Interviewer: The target is a DUF1902 domain-containing protein from Saccharomonospora: MTQQIELMLRFDWGAGPFWVSVDQSISDDYSVEDITEVIAVSEVLLAEIAAWNQRYQQTFDHADPASSGIADPEKQKQWVDEGLQLARRLKYEVGPAVQVTYVPLGGQESIISA

The starting nanobody, numbered sequentially along its chain, is: QVQLQESGGGLVQPGGSLRLSCAASGSDLSTLWVGWYRQVPGKERELVATIERRDRTVFADSARGRFTISRGNAKNTVYLQMNNLKPEDTAVYYCWSMIPGGFVDDTWGQGTQVTVSS

The two are predicted to dock like this:
Amino acid sequence: MTQQIELMLRFDWGAGPFWVSVDQSISDDYSVEDITEVIAVSEVLLAEIAAWNQRYQQTFDHADPASSGIADPEKQKQWVDEGLQLARRLKYEVGPAVQVTYVPLGGQESIISA
Amino acid sequence: QVQLQESGGGLVQPGGSLRLSCAASGSDLSTLWVGWYRQVPGKERELVATIERRDRTVFADSARGRFTISRGNAKNTVYLQMNNLKPEDTAVYYCWSMIPGGFVDDTWGQGTQVTVSS
Repeated sequence: MTQQIELMLRFDWGAGPFWVSVDQSISDDYSVEDITEVIAVSEVLLAEIAAWNQRYQQTFDHADPASSGIADPEKQKQWVDEGLQLARRLKYEVGPAVQVTYVPLGGQESIISA
Repeated sequence: QVQLQESGGGLVQPGGSLRLSCAASGSDLSTLWVGWYRQVPGKERELVATIERRDRTVFADSARGRFTISRGNAKNTVYLQMNNLKPEDTAVYYCWSMIPGGFVDDTWGQGTQVTVSS
């Protein structure tokens, strides 16, 4: 494959969690159902990323959107750390030709090395 | 800054229809999580419908089957089509949007009155 693919794991409300840029384009988001249209990822890892993403997405409070999210800082940090481990597994699966970054909620993005 | 403006409210008889519009300035609604909420004086604001970035929709039970939410051909507009309106649908309807970035950072319109009365 001659294209440069950049893959980001990043939470955002009602979007992602995969964000893909091809040849330095503006990135676009993909769900766990759609990401295999552009990048091969095992079903096991996709299921785990889906569950991880849904645990945060489901905290959206429809009655009071401002109260959404994980309120306990320790539990939020644990969830963020889980995302990092998933990003490392993602990097292992996609190989050296795909750059993977993880953007922790509330933190700095980092490029994931295998 | 995203600023939202609702329009299309008014007085309608039971069984009637209205289409509410939410227009944005300062940003493009086509990439945002956008929704409609309503509030009866003295009660808490409640969800009516939302539309996600990739057009997945969620409806409150009271709206499911009667209302639809859609994006307009122009990237700055979201519509709420309300059919078979009932007196209990009387409320101020607010457009809402979540600002991208993963934090809880939302914005609300000024509201438009819908009154369903014979």

Designer: All structures and outcomes here are computed, and none is measured.

Interviewer: Suppose someone swaps in p.Pro100Phe and p.Asp106Ser, both in the binder's CDR3. Is that an upgrade for binding?

Designer: No, a large predicted downgrade. Pro100 grazes the target's Asp12, and Asp106 its Pro65 and Ala66. The mutant has no reliable modelled pose, so contacts cannot explain the loss, and neither edit can be singled out.

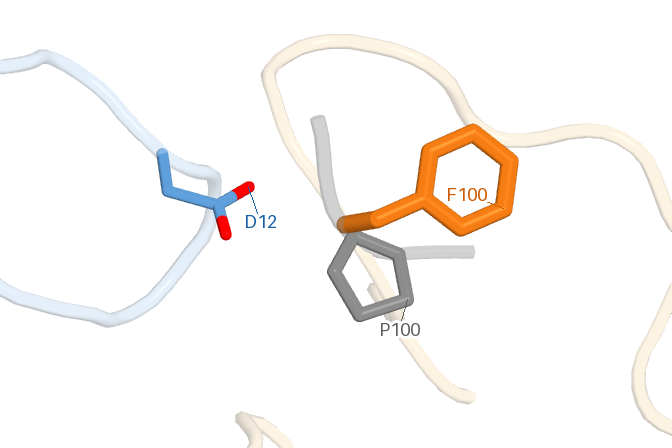
The p.Pro100Phe site near target Asp12, with the old side chain gray, the new one orange and target residues blue. Throughout, dashed lines are the polar contacts of just the one model drawn; the text counts only contacts that most of the models share.

Interviewer: What is your verdict on p.Gly101His with p.Val104Thr in CDR3: a help, a hindrance, or neither?

Designer: A predicted hindrance. Gly101's backbone hydrogen-bonds to target Asp12, while Val104 rests against target Trp13, Ala66 and Ser68. Histidine may crowd the loop, or threonine may be too polar, but the mutant's pose is too uncertain to tell.

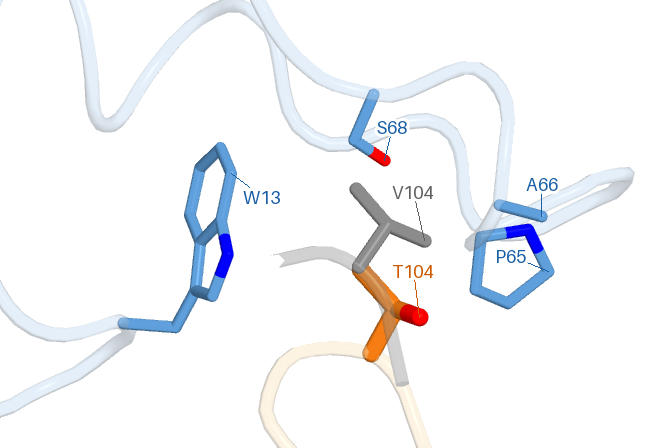
The p.Val104Thr site with target Trp13, Pro65, Ala66 and Ser68.

Interviewer: Would the binder bind better or worse after p.Trp33Phe in CDR1?

Designer: Better, by prediction. Tryptophan lies against the target's Trp13, Gly14 and Phe60. Phenylalanine gives up Gly14 but keeps both aromatic partners, and binder Arg54 gains a salt bridge to target Asp34. The smaller ring may fit this patch more comfortably. This mutant becomes the parent sequence.

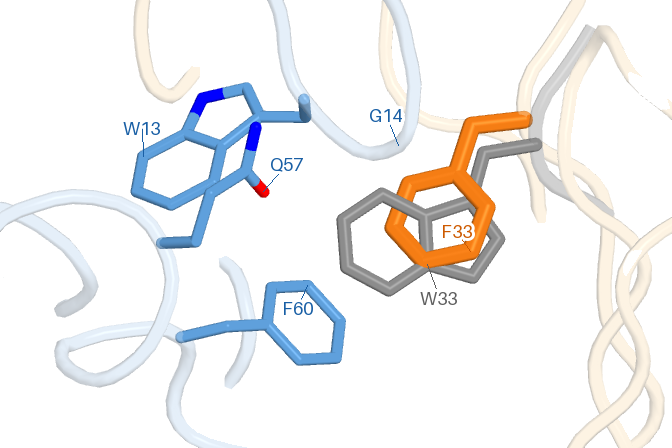
The p.Trp33Phe site with target Trp13, Gly14, Gln57 and Phe60.

Interviewer: Is p.Pro100Asp in CDR3 an upgrade?

Designer: No, a predicted downgrade. Proline brushes target Asp12, whereas aspartate finds no lasting partner. Binder Phe103 and Val104 gain some packing, but the backbone hydrogen bonds from Gly101 to target Asp12 and Phe103 to target Trp13 disappear. Proline probably braces the loop, and a negative charge near Asp12 may be repelled.

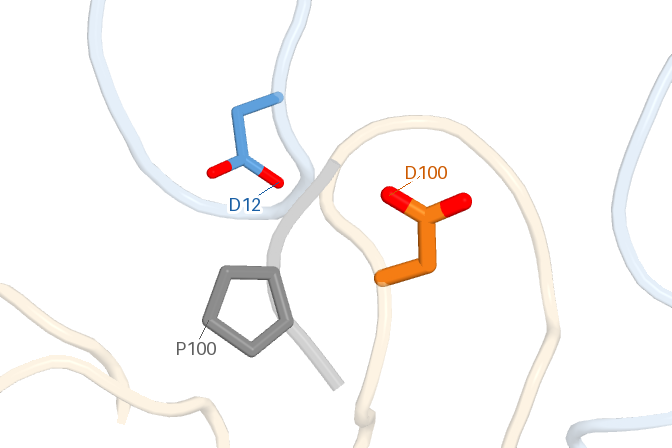
The p.Pro100Asp site near target Asp12.

Interviewer: And p.Phe103Leu, further along CDR3: help or hindrance?

Designer: A predicted help. Leucine keeps the backbone hydrogen bond to target Trp13 and adds packing against target Leu105, perhaps because a branched side chain nestles there more easily than a flat ring. The gain comes despite binder Arg53 losing a backbone bond to target Gly14, and Arg54 its bridge to target Asp34. Leu103 joins Phe33 in the parent sequence.

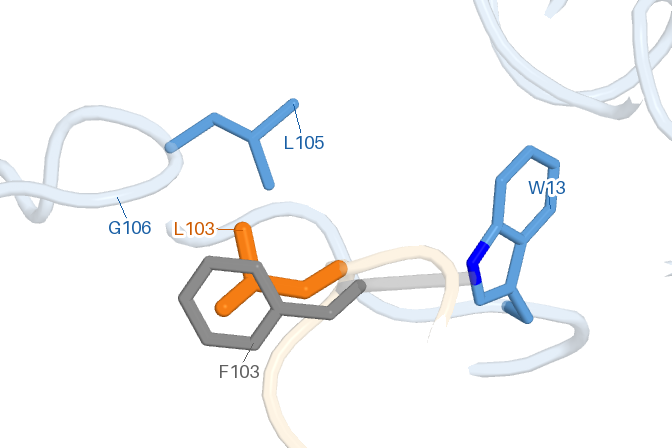
The p.Phe103Leu site with target Trp13, Leu105 and Gly106.

Interviewer: Is binding better or worse with p.Arg54His in CDR2 and p.Gly102Phe in CDR3?

Designer: Far worse, the prediction says. Arg54 touches the target's Ala15 and Ser31, hydrogen-bonds to its Gly16 backbone and forms a salt bridge with its Asp29. Histidine, mostly uncharged, only touches and hydrogen-bonds to Asp29. Phe102 meets target Gly106 but loses glycine's backbone bonds to target Asp12 and Trp13, and binder Gly101 lets go of Asp12 too. Either edit could be responsible.

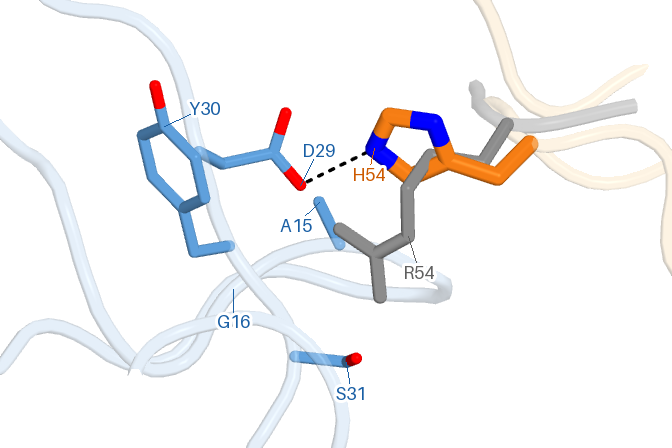
The p.Arg54His site with target Ala15, Gly16, Asp29 and Ser31.

Interviewer: Suppose we put p.Gly101Arg and p.Gly102Gln into CDR3. An upgrade?

Designer: No, a large predicted downgrade. Arg101 only skims target Asp12 and Trp13, losing the backbone bond to Asp12. Gln102 keeps its backbone bonds, adds hydrogen bonds to the backbone of target Val103 and Gly106, and touches target Leu105. Yet binder Arg53 loses its packing on target Trp19 and Asp29 and its bridge to target Asp28. Together, the bulkier residues may shift how the whole binder sits.

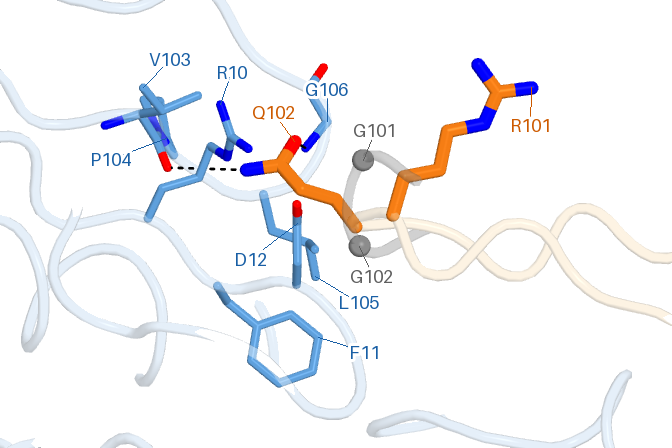
The p.Gly101Arg and p.Gly102Gln sites with target Asp12, Val103, Leu105 and Gly106.

Interviewer: Your verdict on p.Gly102Met alone?

Designer: A major hindrance in the prediction. Glycine's backbone bonds to target Asp12 and Trp13 give way to glancing contacts with target Pro104, Gly106 and Gly107. Binder Leu103 also loses its hold on target Trp13 and Leu105. This single edit suggests that the loop relies on glycine's small size or backbone freedom.

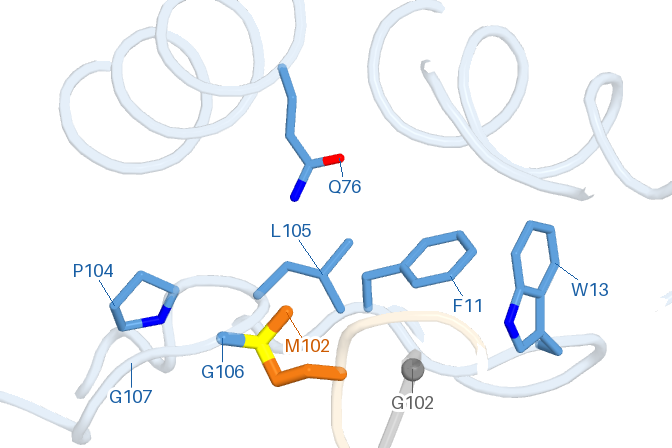
The p.Gly102Met site with target Trp13, Pro104, Leu105, Gly106 and Gly107.

Interviewer: Better or worse after p.Arg54Lys in CDR2?

Designer: Neither, predicted binding is similar. Lysine drops arginine's contacts with target Ala15, Gly16 and Ser31, but forms salt bridges with both target Asp28 and Asp29 and hydrogen-bonds to the Asp29 backbone. Either positive side chain seems to suit this acidic pair. The parent sequence keeps Arg54.

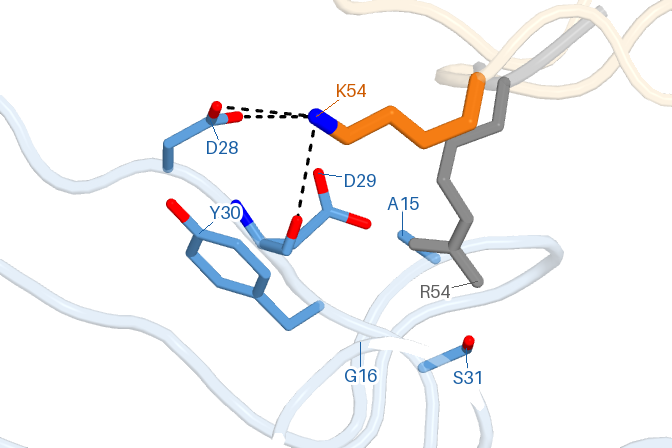
The p.Arg54Lys site with target Ala15, Gly16, Asp28, Asp29 and Ser31.

Interviewer: Would p.Arg53Gln, next door, be an upgrade?

Designer: No, a steep predicted downgrade. Arg53 lies against the target's Ala15, Trp19 and Asp29 and forms salt bridges with its Asp28 and Asp29. Glutamine keeps only the Ala15 contact. Shorter and neutral, it apparently lacks both the reach and the charge this strand surface calls for.

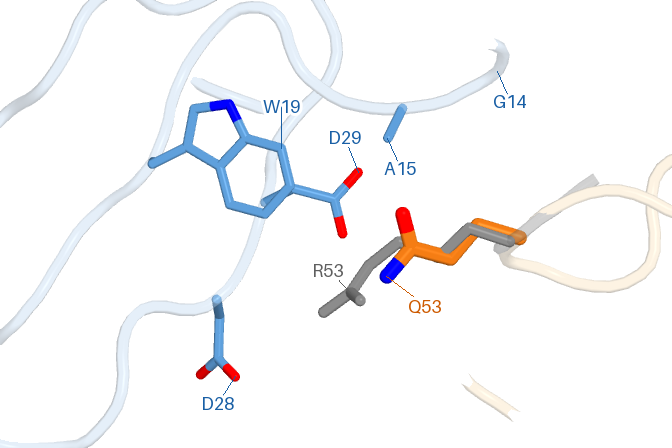
The p.Arg53Gln site with target Ala15, Trp19, Asp28 and Asp29.

Interviewer: Does p.Arg54Val help, hinder, or neither?

Designer: It is predicted to hinder badly. Valine loses the salt bridge to target Asp29 and the hydrogen bond to target Gly16, and just grazes target Gly14 and Asp29. Since lysine is tolerated, the position probably needs a long, positive side chain.

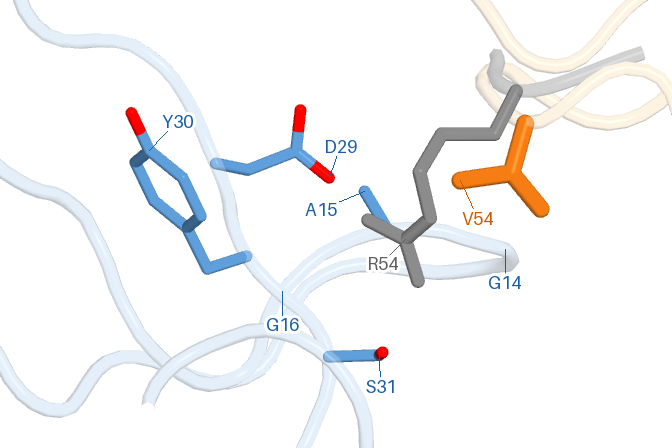
The p.Arg54Val site with target Gly14, Gly16 and Asp29.

Interviewer: Would binding be better or worse with p.Val58Ile in CDR2 and p.Asp106Ser in CDR3?

Designer: Much worse, as modelled. Isoleucine rests on target His62 as valine does, while serine keeps only a faint touch on target Ala66. Elsewhere, binder Phe33 trades target Trp13 for His62, Glu52 leaves target Gly14, and Leu103 loses its backbone bond to Trp13. Both mutants containing Ser106 fare poorly, but each carries a second edit, so the blame is unsettled.

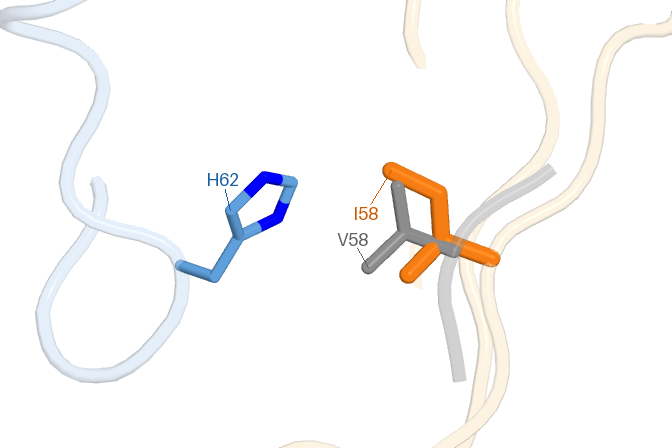
The p.Val58Ile site with target His62.

Interviewer: Suppose p.Gly102Asn comes with p.Leu103Phe in CDR3. Is that an upgrade?

Designer: No, a large predicted downgrade. Asn102 has no stable target contact. Phe103 spreads over target Phe11, Asp12, Trp13 and Leu105, but the backbone bonds at both positions vanish, and binder Arg53 loses its bridge to target Asp28. Earlier single edits favor both glycine and leucine, so both changes may cost something.

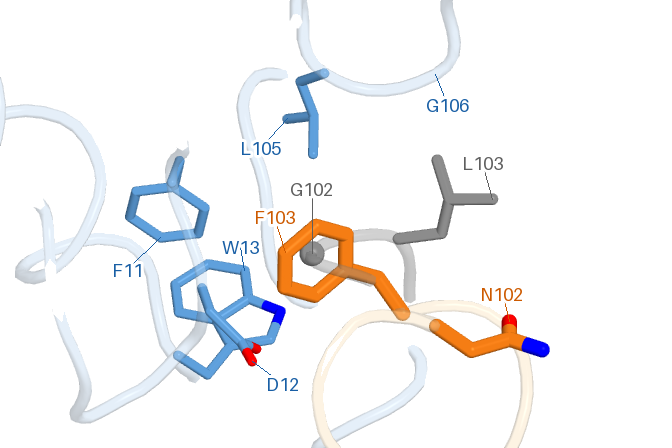
The p.Gly102Asn and p.Leu103Phe sites with target Phe11, Asp12, Trp13 and Leu105.

Interviewer: Your verdict on p.Glu52Asn in CDR2?

Designer: A serious predicted hindrance. Both residues sit against target Gly14, so the contacts do not explain it. Glutamate's charge might help position the neighboring binder arginines, but that is a guess.

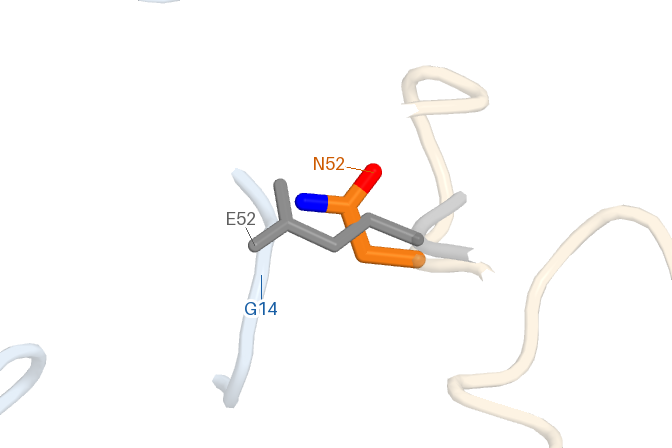
The p.Glu52Asn site with target Gly14.

Interviewer: Better or worse with p.Arg54Lys in CDR2 plus p.Asp106Glu in CDR3?

Designer: Better, according to the prediction. Lys54 again exchanges arginine's spread of contacts for salt bridges to target Asp28 and Asp29. Glu106, one carbon longer than aspartate, settles against target Ala66, which was only grazed before. Lysine alone makes little difference, so the gain probably comes from glutamate or the combination. Both edits enter the parent sequence.

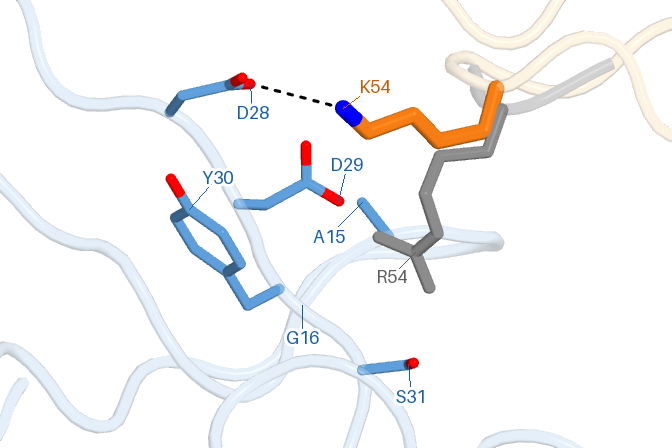
The p.Arg54Lys site with target Ala15, Gly16, Asp28, Asp29 and Ser31.

Interviewer: Is p.Glu106Tyr an upgrade on that?

Designer: No, a large predicted downgrade. Tyrosine still contacts target Ala66, while binder Arg53 loses its packing against target Trp19. That hardly accounts for so big a drop. The ring may be too bulky, or the negative charge may matter, though no salt bridge appears here.

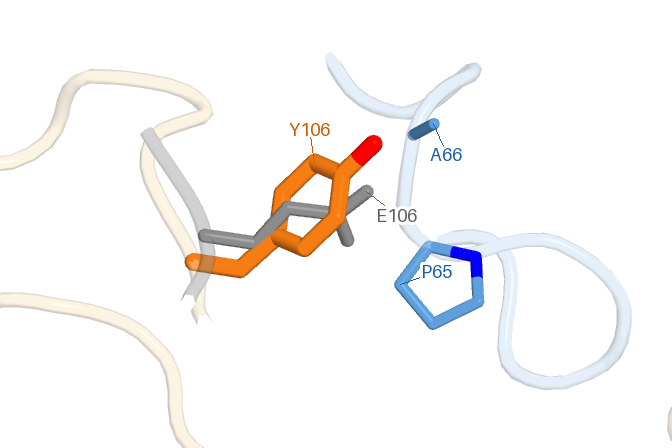
The p.Glu106Tyr site with target Pro65 and Ala66.

Interviewer: And p.Leu103Arg in CDR3: a help, a hindrance, or neither?

Designer: Neither, really, in the prediction. Arginine loses the packing against target Leu105 but keeps the backbone bond to target Trp13. That packing therefore seems dispensable, and a flexible side chain may simply be easier to accommodate than phenylalanine's ring. The parent sequence keeps Leu103.

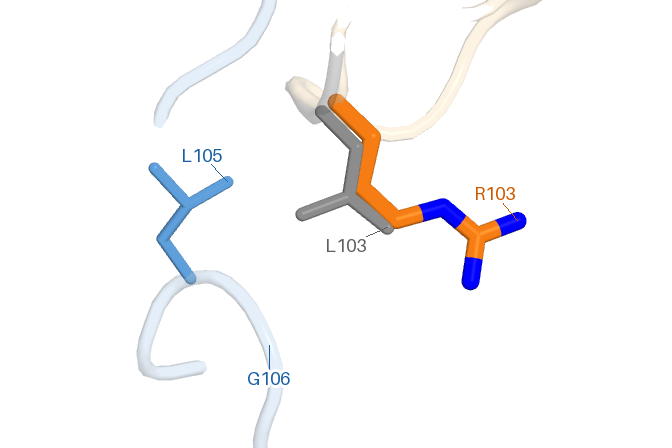
The p.Leu103Arg site with target Leu105 and Gly106.

Interviewer: Which design comes out best overall?

Designer: The one carrying p.Trp33Phe, p.Arg54Lys, p.Phe103Leu and p.Asp106Glu. It is predicted to bind far better than the start, with a confidently modelled interface: QVQLQESGGGLVQPGGSLRLSCAASGSDLSTLFVGWYRQVPGKERELVATIERKDRTVFADSARGRFTISRGNAKNTVYLQMNNLKPEDTAVYYCWSMIPGGLVDETWGQGTQVTVSS

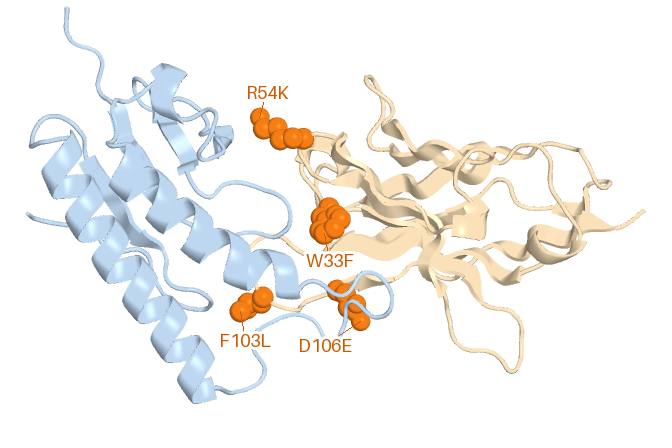
The final complex, with the target pale blue, the binder pale orange and side chains that differ from the start as orange spheres.

Interviewer: So what does this target want from a binder?

Designer: The predictions favor positive charge facing the target's Asp28 and Asp29: arginine at binder position 53, which also reaches target Trp19, and lysine or arginine at 54. Beside them, glutamate is preferred to asparagine at 52.

They favor a CDR3 whose backbone hydrogen-bonds to target Asp12 and Trp13, with Pro100, Gly101 and Gly102 retained, although Gly101 is only ever changed alongside another residue. Leucine or arginine suits binder position 103, and glutamate suits 106, against target Ala66.

Over the target's Trp13 and Phe60, they favor phenylalanine above tryptophan at binder position 33. Binder Met98 and Trp96 extend that hydrophobic contact, Tyr37, Thr50 and Val58 meet target His62, and Val104 meets target Ala66 and Ser68, though none of these is tested alone.

The predictions argue against neutral replacements at binder positions 53 and 54, aspartate at 100, a side chain at 102, tyrosine at 106, and extra packing that comes at the expense of the CDR3 backbone bonds.